Editing a nanobody against a DUF2147 protein

The target is a DUF2147 domain-containing protein from Pseudomonadota: MRAIQTFALLAAILPSLALAQASPVGRWKTIDDETGKVKSIVEITESGGKLRGQVVEILQSDRGPNPTCDKCKGANKDKPIKGMTILWDLVQGGDGWEGGTILDPAKGKTYRSKAKLIDANRLGVSGCVAFICREQVWVRE

The starting binder is a nanobody: QVQLVETGGGLVQPGGSLRLSCTASGFTVEKYHMTWYRQAPGKQRELVAVIYPYTGRTNYTDSVRGRFTISRDNTKNMVYLQMNSLKPEDTAVYYCNVFMDDSWGQGTQVTVSS

The site centers on target residues 127 to 134, two strands joined by a short loop. Val129, Phe131 and Ile132 give it a hydrophobic surface, with Tyr111 and the positively charged Lys107, Lys109 and Arg134 nearby. The nanobody meets it with all three binding loops (CDR1, CDR2 and CDR3) and with framework residues Leu47 and Thr61.

Numbering is sequential along each chain, not by an antibody scheme. All structures and binding effects here come from prediction rather than measurement. Each mutant is made from and compared with the baseline, the best design so far.

The first mutant has tryptophan in place of both His33 in CDR1 and Asp102 in CDR3. The predicted effect is positive. His33 hydrogen-bonds to the backbone of target Cys133 and rests against Arg134; Trp33 gives up that bond but lies against Ile132, Cys133 and Arg134. Trp102 trades a salt bridge with target Lys109 for packing against Lys109, Tyr111 and Val129, plus a hydrogen bond to Tyr111. Broad rings plausibly cover this surface better, though neither edit can be credited alone. Both enter the baseline.

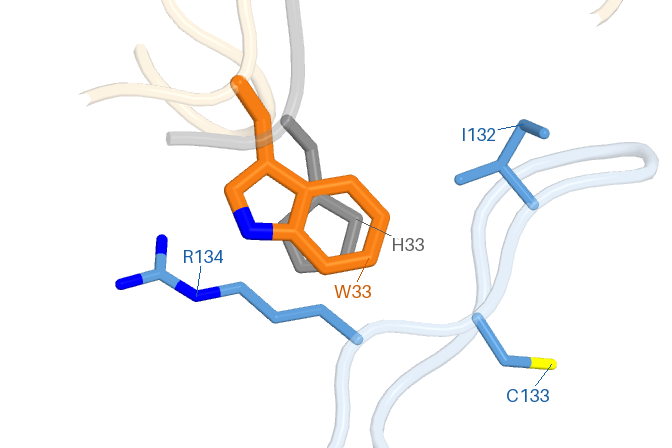
Tryptophan (orange) in place of His33 (gray), with target Ile132, Cys133 and Arg134 in blue. In every panel, a dashed line is a polar contact in that particular model; some don't hold up in repeat predictions, and the text doesn't count them.

With tryptophan in place of Phe99 and threonine in place of Asp101, both in CDR3, the design ranks far worse. Phe99 sits against target Val129, Ile132 and Arg134, while Asp101 has no stable partner. Tryptophan may be too bulky here, but the mutant has no reliable bound structure in which to check.

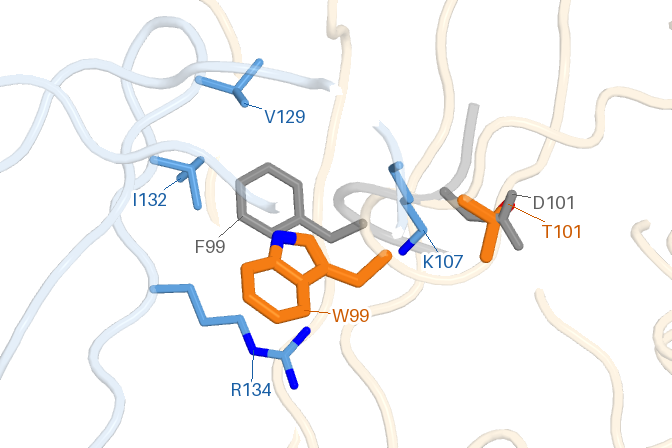
Trp99 and Thr101 overlaid on the baseline pose, near target Lys107, Val129, Ile132 and Arg134.

Tyrosine in place of Asn59 in CDR2, with glycine in place of Asp101, is predicted to weaken binding greatly. Asn59 touches target Phe131 and Ile132. An aromatic ring might seem a natural partner for them, yet the mutant cannot be placed with confidence. Tyrosine could crowd them, or glycine could make CDR3 too flexible.

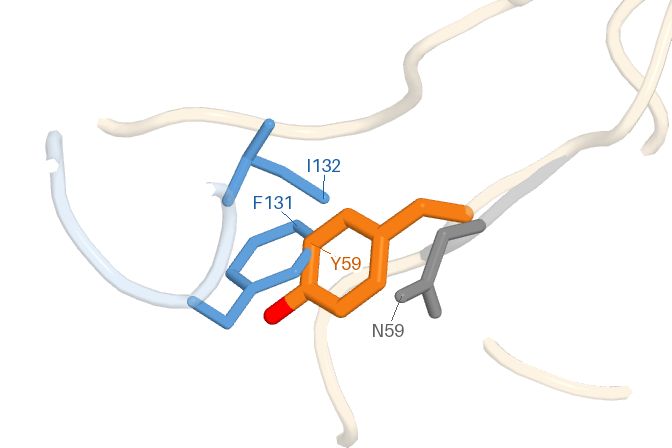
Tyr59 overlaid on the baseline pose, beside target Phe131 and Ile132.

Next come histidine in place of Phe99 and phenylalanine in place of Met100. The predicted effect is strongly negative. Met100 contacts target Tyr111, Gly127, Val129 and Arg134, and its backbone hydrogen-bonds to Lys107. The new contacts are uncertain, but histidine makes position 99 more polar, and a rigid ring may not fit where flexible methionine does.

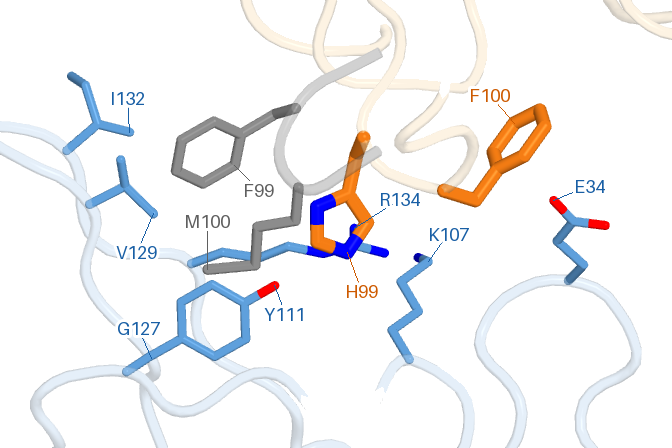
His99 and Phe100 overlaid on the baseline pose, with target residues including Tyr111, Val129 and Arg134.

A mutant with serine in place of Glu30 in CDR1 and glycine in place of Thr55 in CDR2 ranks better. Neither position holds a steady contact with the target before or after, so contacts do not explain the gain. Both edits are carried forward.

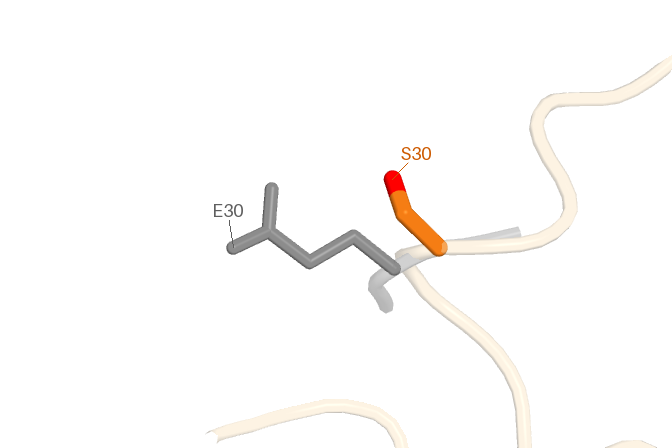
Serine in place of Glu30, with no target residue close enough to show.

Tryptophan in place of Tyr52 in CDR2 and aspartate in place of Phe99 rank far worse, with no dependable pose. Tyr52 only grazes target Ile132, whereas Phe99 lies against both that residue and Val129. Putting a charge on this greasy surface is a likely cost, though the larger ring at 52 may contribute.

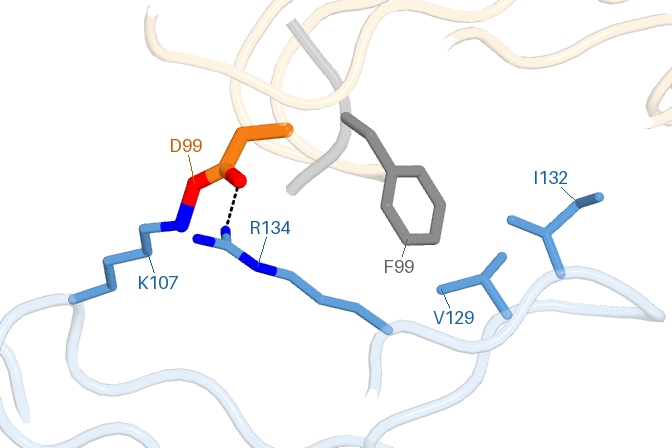
Aspartate in place of Phe99, near target Lys107, Val129, Ile132 and Arg134.

In CDR2, glutamine in place of Val50 and threonine in place of Asn59 are predicted to weaken binding sharply. Both original residues touch target Ile132, and Asn59 also reaches Phe131. How the mutant would sit is unclear. Glutamine is longer and more polar than valine, which may make it a poor neighbor for isoleucine.

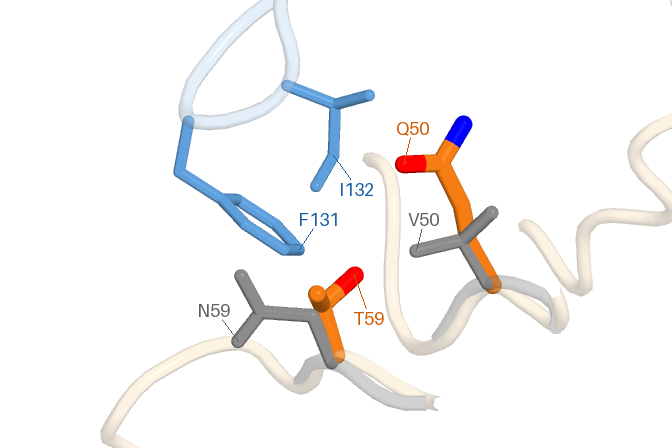
Gln50 and Thr59 overlaid on the baseline pose, beside target Phe131 and Ile132.

For serine in place of Asn59 and asparagine in place of Phe99, the predicted effect is strongly negative. No convincing complex emerges. Both side chains shrink, which probably leaves target Val129, Phe131 and Ile132 less well covered, and an amide offers little of phenylalanine's nonpolar surface.

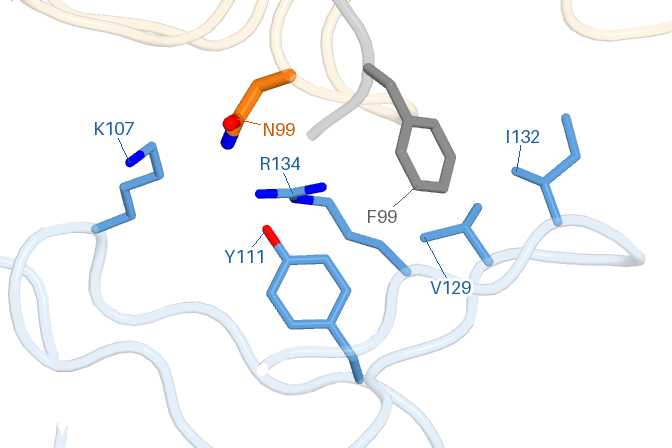
Asparagine in place of Phe99, with target residues including Val129, Ile132 and Arg134.

Asparagine in place of Pro53 and arginine in place of Tyr54, both in CDR2, are predicted to strengthen binding. Neither the old nor the new residues touch the target consistently. Removing proline could let the loop settle differently, but the contacts offer no explanation. The baseline takes on both edits.

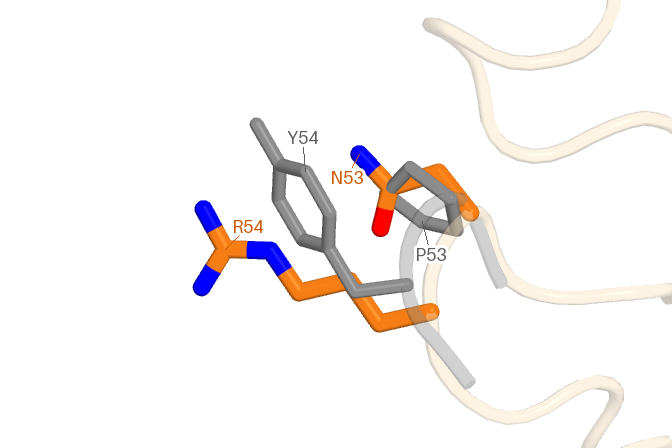
Asn53 and Arg54 in place of proline and tyrosine, with no target residue near enough to draw.

The mutant with leucine in place of Phe99 and threonine in place of Asp101 ranks far worse, and its placement is unreliable. Leucine is hydrophobic, but may not match a flat ring's fit against target Val129, Ile132 and Arg134. Asp101 now brushes target Lys107 in the baseline, so losing its negative charge could also matter.

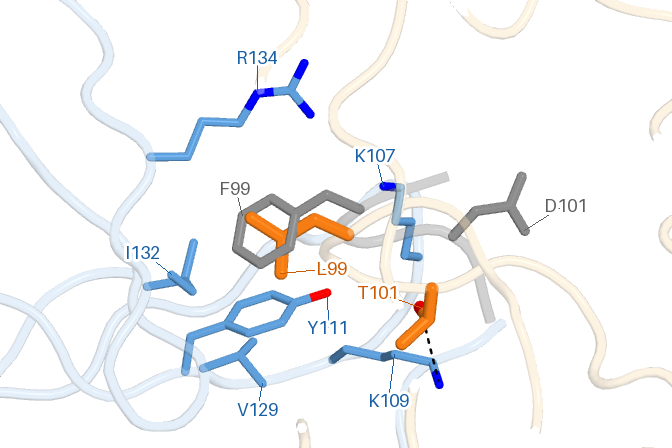
Leu99 and Thr101, with target residues including Lys107, Val129, Ile132 and Arg134.

Asparagine in place of Trp33 and aspartate in place of Trp102 have a strongly negative predicted effect. One edit removes the ring lying along target residues 132 to 134, the other the ring against Lys109, Tyr111 and Val129. Aspartate could in principle restore the starting salt bridge, but no trustworthy pose supports that. The lost packing is the likely cause.

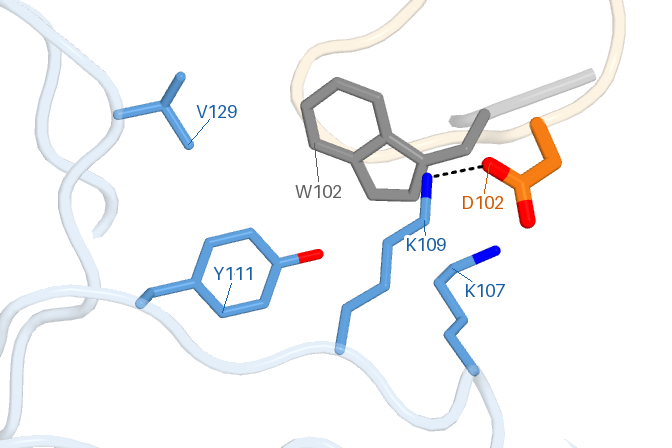
Aspartate in place of Trp102, near target Lys107, Lys109, Tyr111 and Val129.

With tyrosine in place of Val50 and isoleucine in place of Phe99, binding is predicted to weaken greatly. Val50 and Phe99 share target Ile132 as a partner. The new arrangement is unresolved, but enlarging one and giving the other a branched shape may spoil the fit around it.

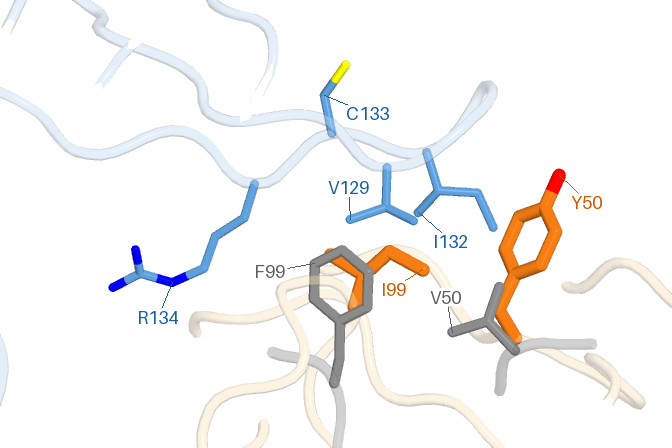
Tyr50 and Ile99, beside target Val129, Ile132, Cys133 and Arg134.

Leucine in place of Phe99, now paired with asparagine in place of Asp101, ranks far worse and yields no credible complex. Asparagine keeps roughly aspartate's shape, which points suspicion toward the missing ring at target Val129 and Ile132. It still removes a charge near target Lys107, however.

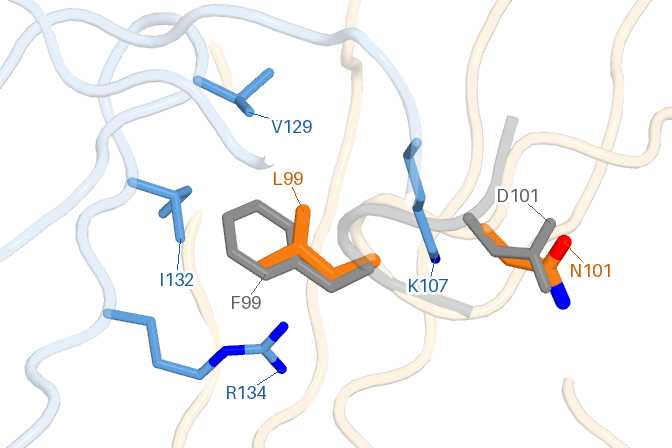
Leu99 and Asn101 overlaid on the baseline pose, near target Lys107, Val129, Ile132 and Arg134.

Another mutant combines tyrosine in place of Phe99 with asparagine in place of Asp101. The predicted effect is strongly negative, and the bound geometry is uncertain. Tyrosine keeps the ring and adds only a hydroxyl. The space by target Val129 and Ile132 may not accept that polar group, or Asp101 may matter more than its slight contact suggests.

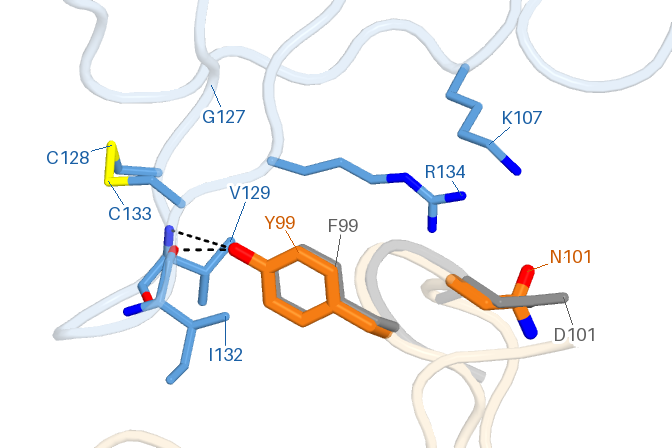
Tyr99 and Asn101, with target residues including Lys107, Val129, Ile132 and Arg134.

Isoleucine in place of Tyr52 and tryptophan in place of Met100 rank far worse. Tyr52 rests against target Ile132 in this baseline, and Ile52 loses that contact. Trp100 keeps target Tyr111 and Gly127, reaches Arg134 and Gln136, and hydrogen-bonds to the Gly127 backbone. It lacks methionine's contact with Val129 and the backbone hydrogen bond to Lys107. The new interactions apparently do not repay the losses at the two positions.

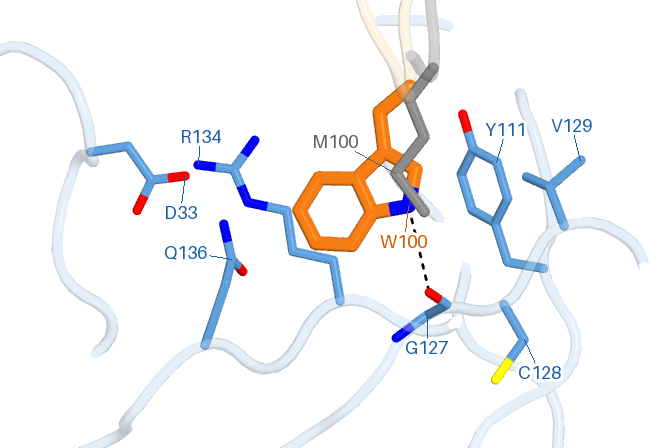
Tryptophan in place of Met100, with target residues including Tyr111, Gly127, Arg134 and Gln136.

Tyrosine in place of Phe99 and arginine in place of Trp102 are predicted to weaken binding severely, leaving no well-defined pose. Besides adding the hydroxyl at 99, this removes the ring against target Tyr111 and Val129. It also introduces a positive charge that target Lys109 may repel.

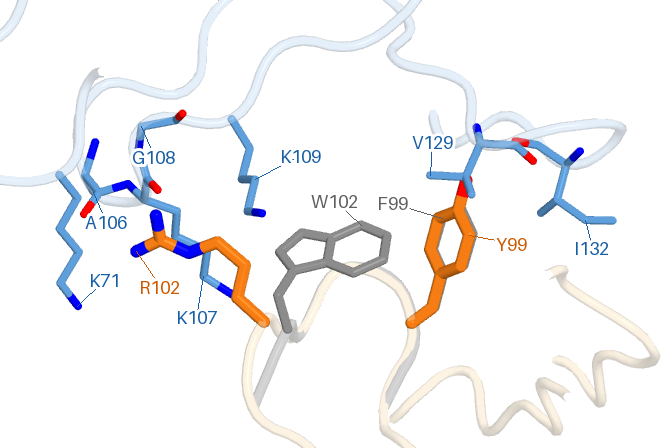
Tyr99 and Arg102 overlaid on the baseline pose, with target residues including Lys107, Lys109, Val129 and Ile132.

With histidine in place of Asp101 and aspartate in place of Trp102, the design ranks worse. His101 loses the faint contact with target Lys107. Asp102 only skims Lys109, without tryptophan's packing or its hydrogen bond to Tyr111. This drop is milder than when Asp102 comes with Asn33, which suggests that Trp33 contributes in its own right.

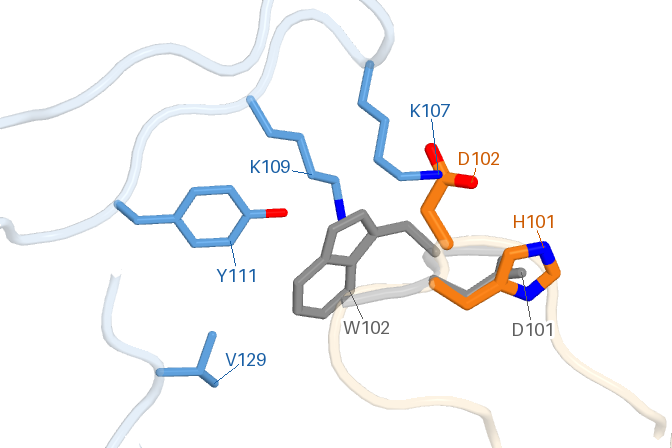
His101 and Asp102, near target Lys107, Lys109, Tyr111 and Val129.

Isoleucine in place of both Val50 and Phe99 has a strongly negative predicted effect. Both positions stay hydrophobic, yet the mutant finds no convincing seat on the target. The surface around target Ile132 seems to need a particular shape as well as nonpolar chemistry.

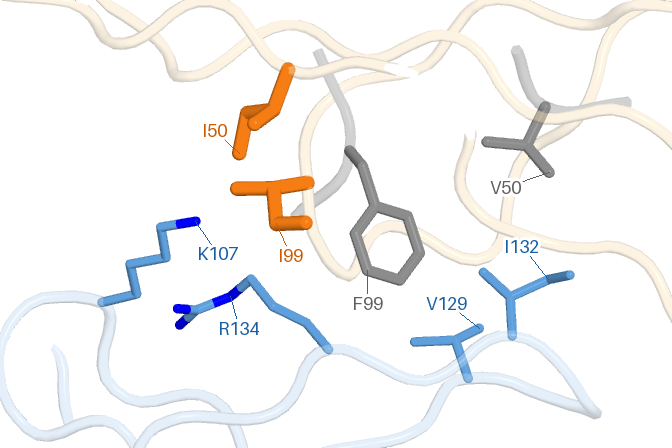
Ile50 and Ile99, near target Lys107, Val129, Ile132 and Arg134.

The best design overall carries Ser30, Trp33, Asn53, Arg54, Gly55 and Trp102: QVQLVETGGGLVQPGGSLRLSCTASGFTVSKYWMTWYRQAPGKQRELVAVIYNRGGRTNYTDSVRGRFTISRDNTKNMVYLQMNSLKPEDTAVYYCNVFMDWSWGQGTQVTVSS

It ranks far better than the start, and its predicted interface is moderately confident.

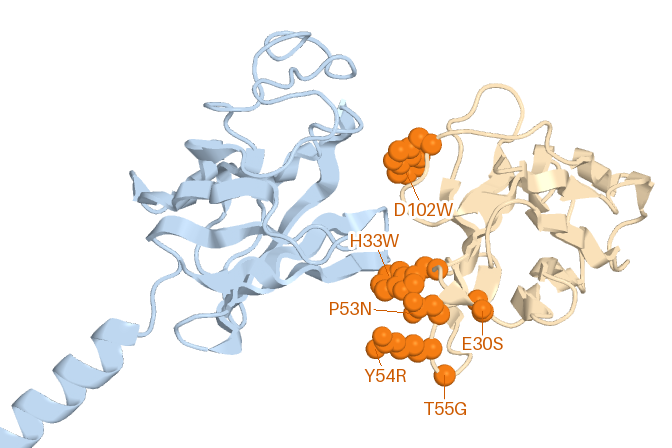
The final complex, with the target pale blue, the binder pale orange and the side chains that differ from the start as orange spheres.

The predictions favor a closely fitted, largely hydrophobic cover for target Val129, Phe131 and Ile132. The binder's Trp33, Leu47, Val50, Tyr52, Asn59 and Phe99 gather around Ile132, while Leu47 and the compact polar Asn59 and Thr61 meet Phe131. Toward target Tyr111, they favor flexible Met100, with its backbone bond to target Lys107, and a large aromatic at 102 that can both pack and hydrogen-bond. Loop positions outside the contact surface can help too.

They argue against small polar residues in place of the tryptophans, charge at 102, and extra bulk at 50, 59 or 100. Above all, they favor keeping phenylalanine at 99, since every mutant that replaces it, whether with an aromatic, aliphatic or polar residue, ranks far worse. Because all the edits come in pairs, each of these preferences is an inference from the pattern.